Q: The target is a putative pre-16S rRNA nuclease from Gammaproteobacteria.

Target sequence: MRPTLTVLGFDFGMSRIGVAVGQSITRTASPLAIVGARDGIPAWQDLDEFIKQWQPSHLIVGEPINMDGSDSQMARLARKFARRIEARWHIPSEMVDERLTSAEARSLSDEVRVDDVAAVLITETWLASHQAQNPT

Starting minibinder: MSLLEVDKKVQFGFIRLYDEYEAKGEYKKAEAAKKALQAVIDVYKAGYAESGGNFTKEQEDAVKAKFAPLIAKFKEEVKKIDAQ

Predicted starting complex, target first:
Amino acid sequence: MRPTLTVLGFDFGMSRIGVAVGQSITRTASPLAIVGARDGIPAWQDLDEFIKQWQPSHLIVGEPINMDGSDSQMARLARKFARRIEARWHIPSEMVDERLTSAEARSLSDEVRVDDVAAVLITETWLASHQAQNPT
Amino acid sequence: MSLLEVDKKVQFGFIRLYDEYEAKGEYKKAEAAKKALQAVIDVYKAGYAESGGNFTKEQEDAVKAKFAPLIAKFKEEVKKIDAQ
């Protein structure tokens, strides 16, 4: 029997971090917040509260690799953030290649609320891939 | 109670019901719980989009008020399944 999972997804940024929560039962996610950051260091109290409330089994972090597949400075910083949050909460982190998110959803997110919508897309991408890797 | 807290409680409520029904082999009820969970998520997402993530008290209350009919619809579906 496959376990049901609740996960948190993150769109890392140096000044803002988008946060979403995802449910494996539905394979969907919803936005929680945009959390402030200073040089990539988040407002830890806000994130700690989300962890306490939702008790996720996995932490999902977007990896903003360049479209040509080459590494980027932001991707390296996102991986550092993933290591930091895994160490803080002792919850496994996994990266999601941001090139895998829907281009149509990214176009819609360009308007007003980019970071939290991006976190939803990242989280839903992971949920879809996780189901494919763990067939019933 | 804030919208975020209510949303979390309702979601976990349906998740627990889903897991319990699956463990008992009550798959029609598990499916009803899954559909109710998705409906709660959809209501919250629509409210979040309308508020731009910055809910007024009125917007929070409006979203919370939509959860009660979803819970009632789920309870009616369970009653129909039990009557079969």

A: Every structure and binding outcome here is a computed prediction, with no measurement behind it.

Q: What does Asp7Asn do to the predicted interaction with the target?

A: It tightens it, and this mutant becomes the reference, the best design so far. In the binder's first helix, Asp7 and Asn7 both only graze target Trp54, while binder Tyr44 loses its hydrogen bond to the backbone of target Pro31. The contacts don't explain the gain, though a neutral amide may sit more easily beside an indole ring than a negative charge does.

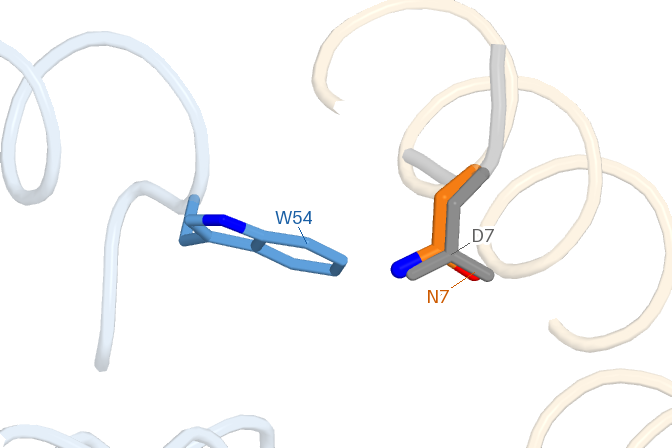
Asp7Asn beside target Trp54, with the old side chain gray, the new one orange and target residues blue. Throughout, dashed lines are the polar contacts of just the one model drawn; only those that persist from model to model count as bonds in the text.

Q: Is the Glu22Met mutant predicted to lose affinity?

A: No, affinity is about preserved, so the reference stands. Glu22, in the first helix, brushes target Met1, and methionine settles against it more fully. A nonpolar contact with the end of a chain, which is often mobile, may be worth little.

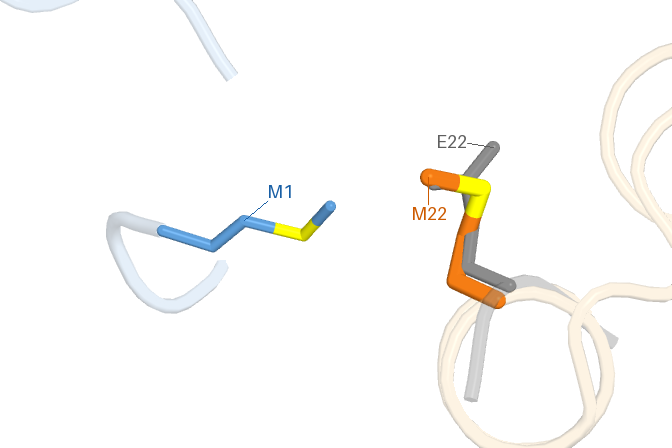
Glu22Met with target Met1.

Q: How does Lys9Pro affect modelled binding strength?

A: It falls sharply, and the edit is dropped. Neither residue keeps a steady contact with the target. Elsewhere, binder Leu4 gains a contact with target Trp54 and binder Tyr44 regains its hydrogen bond, so the contacts don't account for the loss. Proline lacks a backbone NH and may distort the first helix here.

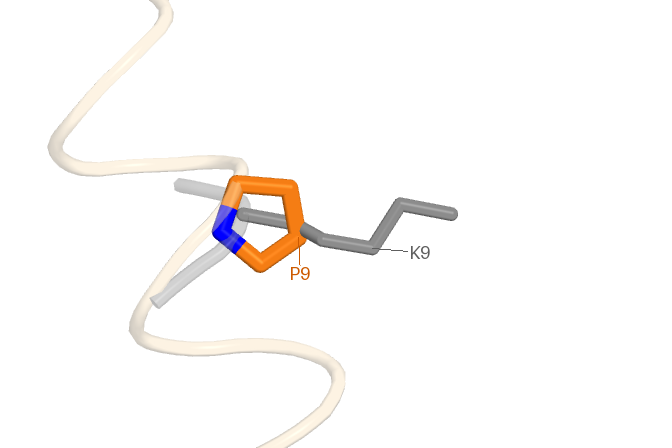
Lys9Pro, with no target residue near enough to be drawn.

Q: Does Ile41Leu give better predicted affinity than the reference has?

A: No, far poorer, so isoleucine stays. From the second helix, Ile41 rests against target Gln23 and Thr26, whereas leucine reaches only Thr26. Binder Gln38 also stops pressing against target Thr28, although binder Tyr44 recovers its hydrogen bond. The two side chains are equally large and similarly nonpolar, which suggests that the position of the branch matters.

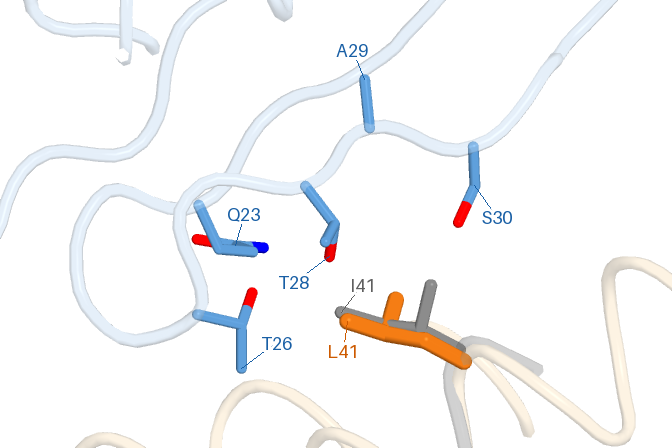
Ile41Leu with target Gln23, Thr26, Thr28, Ala29 and Ser30.

Q: Is Gln38Lys expected to favour or disfavour binding?

A: It disfavours binding and is set aside. Gln38, in the second helix, lies against target Thr26 and Thr28 and hydrogen-bonds to Thr28. Lysine touches both threonines but makes no such bond. Bringing a charge to this surface without a partner may be the cost.

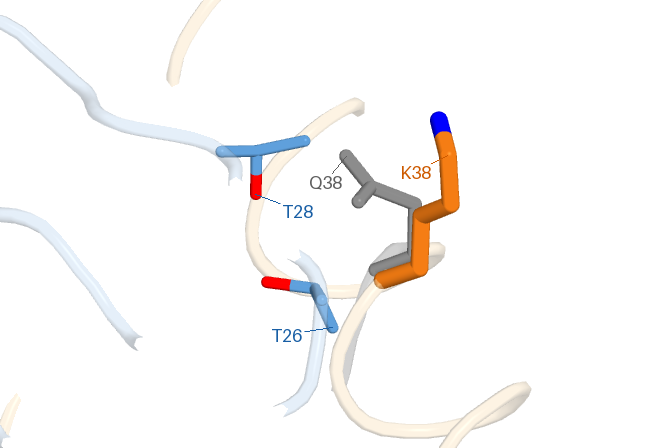
Gln38Lys with target Thr26 and Thr28.

Q: Does the Asp19Glu mutant gain or lose affinity in the predictions?

A: It gains, and becomes the reference, carrying Asn7 along. Asp19, in the first helix, hydrogen-bonds to target Thr4. Glutamate keeps that bond and also nestles against the threonine. Its extra methylene probably lets the same acidic group reach its partner while adding some contact surface.

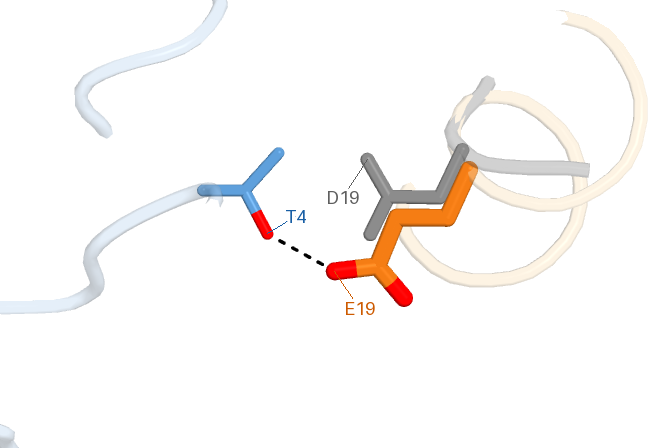
Asp19Glu with target Thr4.

Q: What does Lys8Pro do to the modelled interaction?

A: It tightens it, so Pro8 joins Asn7 and Glu19 in the reference. Lys8 lies against target Gln53 and Trp54 and hydrogen-bonds to Gln53. Proline gives up the bond but stays against both. Binder Leu4 now meets target Glu49 and Gln53, and binder Asn7 meets Trp54, while the salt bridge from binder Lys45 to target Glu124 disappears.

The compact ring may let the start of the first helix settle closer to the target. Proline fares very differently at neighbouring position 9, so the benefit seems specific to this spot.

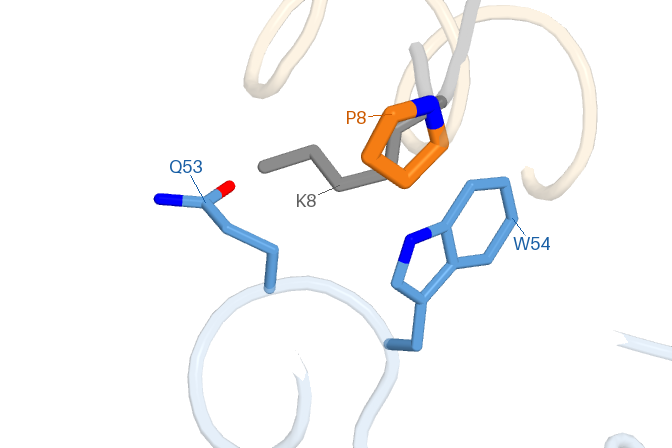
Lys8Pro with target Gln53 and Trp54.

Q: Does the Gln38Ile mutant lose predicted affinity?

A: No, it is roughly preserved, and the reference keeps glutamine. Isoleucine retains the contact with target Thr26 but lets go of Thr28, hydrogen bond included. Lysine also lacks that bond, so its poorer showing more likely reflects its charge or length, though it is judged against an earlier reference.

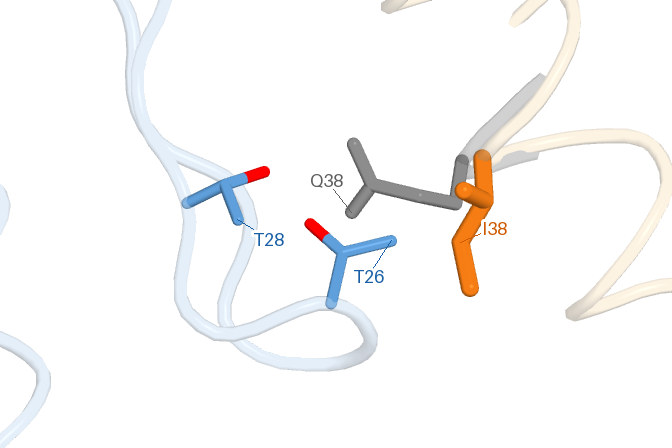
Gln38Ile with target Thr26 and Thr28.

Q: What is the impact of Gly53Ala on computed binding strength?

A: It is essentially unaffected, and glycine stays. In the loop after the second helix, Gly53 skims target Arg113, while alanine's methyl finds target Ala33. Binder Gly52 meanwhile loses its backbone hydrogen bond to Arg113. The small gain and loss may cancel.

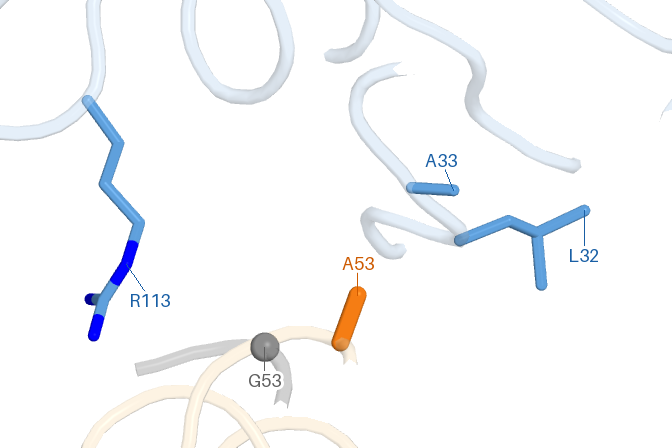
Gly53Ala with target Leu32, Ala33 and Arg113.

Q: Does Tyr44Phe beat the reference on predicted affinity?

A: No, they are about equal, so nothing is carried forward. In this reference Tyr44, on the second helix, lies against target Ser30 and hydrogen-bonds to the backbone of target Pro31. Phenylalanine, lacking the hydroxyl, loses that bond but touches both Ser30 and target Leu32. Binder Gly52 again loses its bond to target Arg113. The hydroxyl appears dispensable.

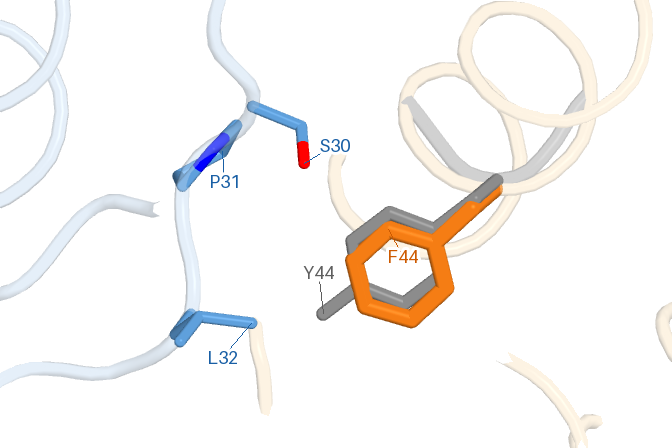
Tyr44Phe with target Ser30, Pro31 and Leu32.

Q: Do the predictions have Gln11Asp favouring or disfavouring binding?

A: It strongly disfavours binding and is discarded. Gln11, in the first helix, hydrogen-bonds to target Gln23 and leans on target Trp54. With aspartate the binder cannot be placed reliably, so its new contacts are unknown. A shorter, charged side chain plausibly fails to fill glutamine's role between those two residues.

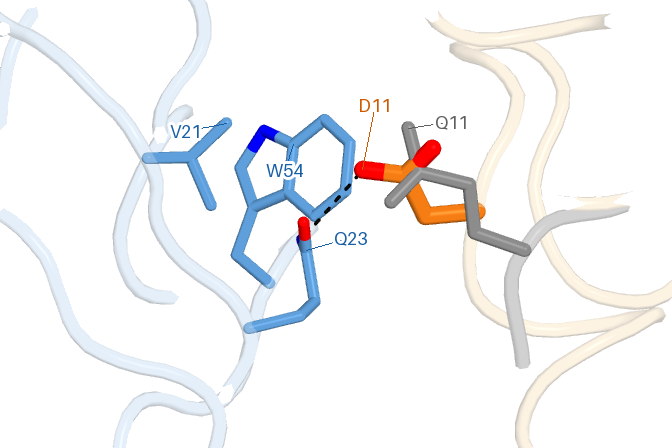
Gln11Asp with target Val21, Gln23 and Trp54.

Q: Is the Leu37Glu mutant expected to gain or lose affinity?

A: It loses a great deal, and leucine stays. Leu37, in the second helix, covers target Ile25 and Thr26. The glutamate mutant has no dependable modelled position on the target. The likely trouble is a carboxylate forced against a largely nonpolar patch, where it would shed water with little in return.

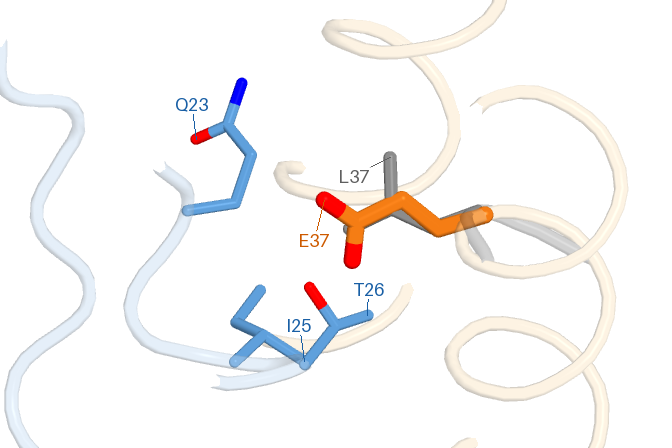
Leu37Glu, laid onto the earlier design's pose, with target Gln23, Ile25 and Thr26.

Q: What does Tyr44His do to the predicted interaction?

A: Nothing notable; the interaction holds and the reference is unchanged. Histidine gives up tyrosine's hydrogen bond and only grazes target Ser30, Pro31 and Leu32, while binder Glu5 picks up a contact with target Gln53. Together with phenylalanine, this suggests position 44 tolerates different rings.

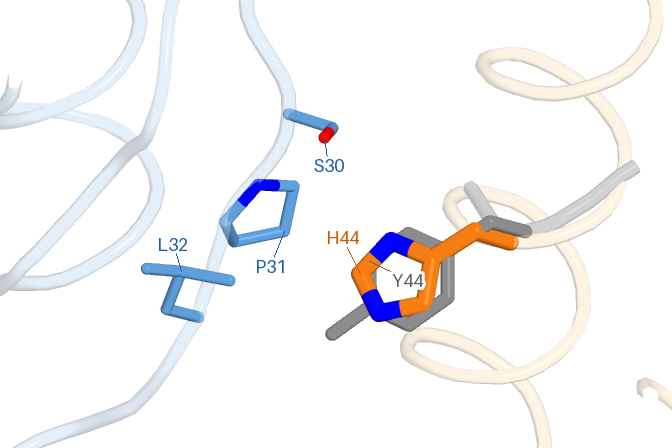
Tyr44His with target Ser30, Pro31 and Leu32.

Q: Does the Tyr18Arg mutant lose affinity as modelled?

A: Yes, much of it, so the edit goes no further. Tyr18, in the first helix, hydrogen-bonds to target Arg2 and lies across target Thr4 and Ile25. With arginine, no trustworthy arrangement of the complex emerges. A positive charge close to Arg2 and against nonpolar Ile25 is a plausible cause.

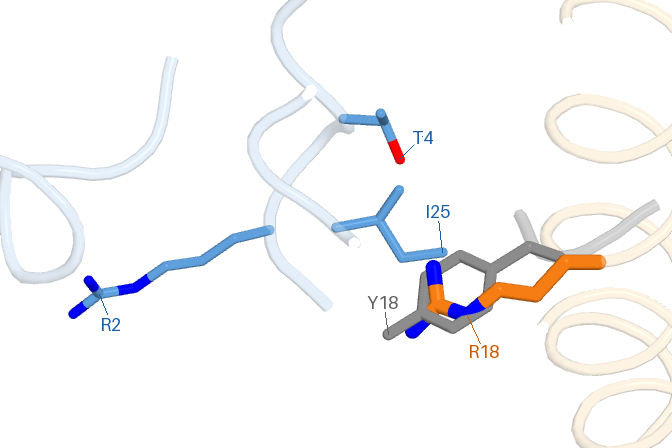
Tyr18Arg with target Arg2, Thr4 and Ile25.

Q: How does Tyr18Thr affect predicted binding strength?

A: It is about unaffected, and tyrosine stays. Threonine keeps only the contact with target Ile25, and binder Ile15, Lys34 and Leu37 all lose touch with that residue. The contacts don't explain why this costs so little. It does suggest that arginine's problem is what it introduces, since the ring and its hydrogen bond can be spared.

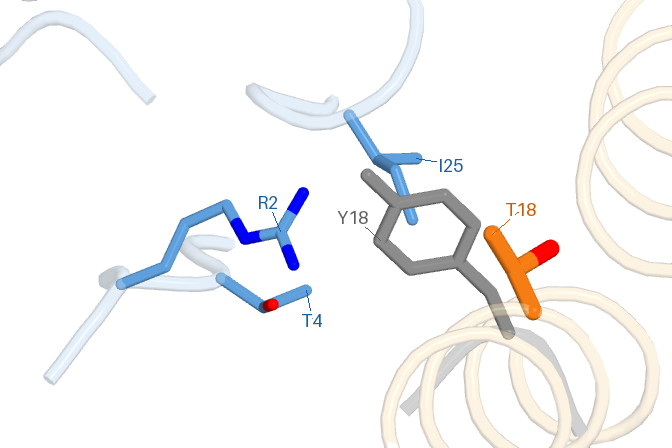
Tyr18Thr with target Arg2, Thr4 and Ile25.

Q: Is Asn54Met expected to give better affinity than the reference has?

A: No, about the same, and it is not kept. Binder Asn54, in the loop, only just reaches target Arg113, and methionine makes no lasting contact. Binder Glu5 gains a contact with target Gln53, to no evident benefit. This position seems to lie at the fringe of the interface.

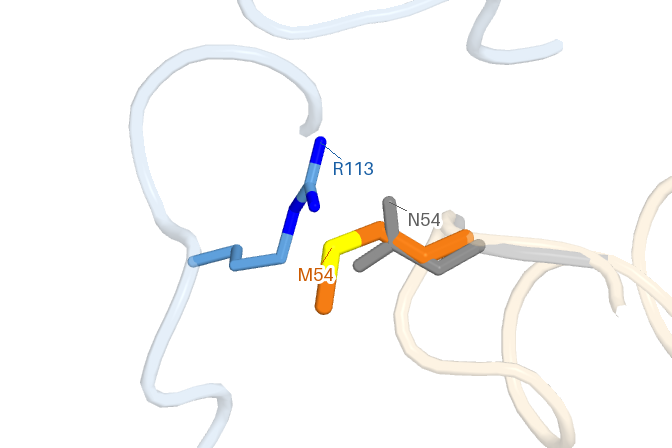
Asn54Met with target Arg113.

Q: Does Gln11Leu favour or disfavour predicted binding?

A: It heavily disfavours it, so glutamine stays. Leucine still leans on target Trp54 but cannot hydrogen-bond to target Gln23. Other contacts along the first helix go too: binder Leu4 leaves target Gln53, Asn7 leaves Trp54, and Phe12 leaves target Thr6. Since aspartate also fares badly, glutamine's combination of reach and a neutral amide probably helps seat this helix.

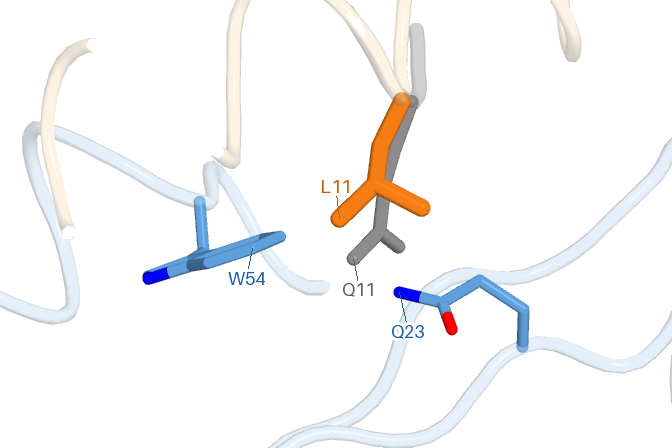
Gln11Leu with target Gln23 and Trp54.

Q: Does the Leu4Ile mutant gain or lose computed affinity?

A: Neither to any real degree, and leucine is retained. Near the start of the first helix, binder Leu4 touches target Glu49, Phe50 and Gln53, while isoleucine touches only Phe50. That nonpolar contact may be enough, and branching appears to matter less here than at position 41.

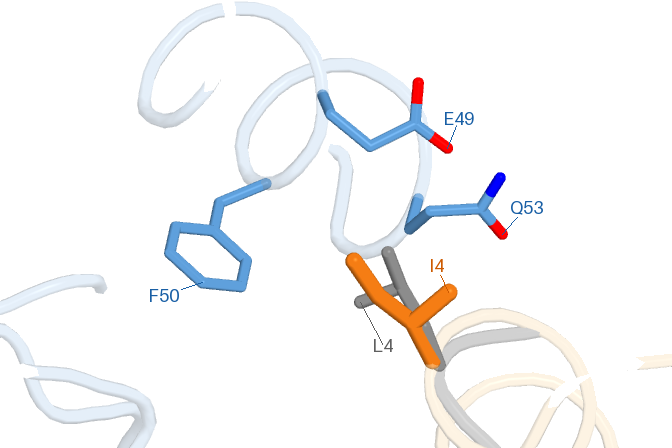
Leu4Ile with target Glu49, Phe50 and Gln53.

Q: Which design is best overall?

A: The one carrying Asp7Asn, Lys8Pro and Asp19Glu, all in the first helix. It is predicted to bind far better than the starting design, with a confidently modelled interface.

Final sequence: MSLLEVNPKVQFGFIRLYEEYEAKGEYKKAEAAKKALQAVIDVYKAGYAESGGNFTKEQEDAVKAKFAPLIAKFKEEVKKIDAQ

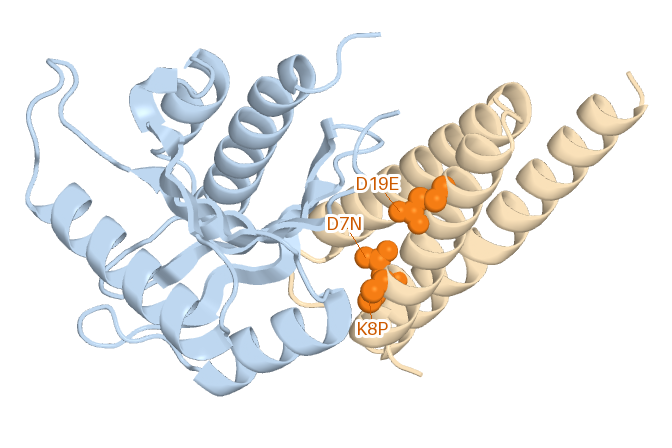
The final complex, with the target pale blue, the binder pale orange and the side chains that differ from the start as orange spheres.

Q: What does this target want from a binder?

A: The predictions favour a first helix fitted closely around target Trp54, with neutral Asn7 and compact Pro8 beside it and Gln11 bonding to target Gln23. Binder Phe12 also lies against Trp54, though no edit probes it. Farther along, they prefer glutamate to aspartate at position 19, facing target Thr4.

On the second helix they favour nonpolar side chains over target Ile25 and Thr26: leucine at 37 and, specifically, isoleucine at 41. Binder Tyr48 hydrogen-bonds to target Arg113 and Asp116 in the final model, but its importance is untested.

There is latitude at binder positions 4, 22, 44, 53 and 54, and positions 18 and 38 accept the uncharged replacements tried. The predictions weigh against a positive charge at 18 or 38, a negative charge at 37, aspartate or leucine at 11, leucine at 41 and proline at 9.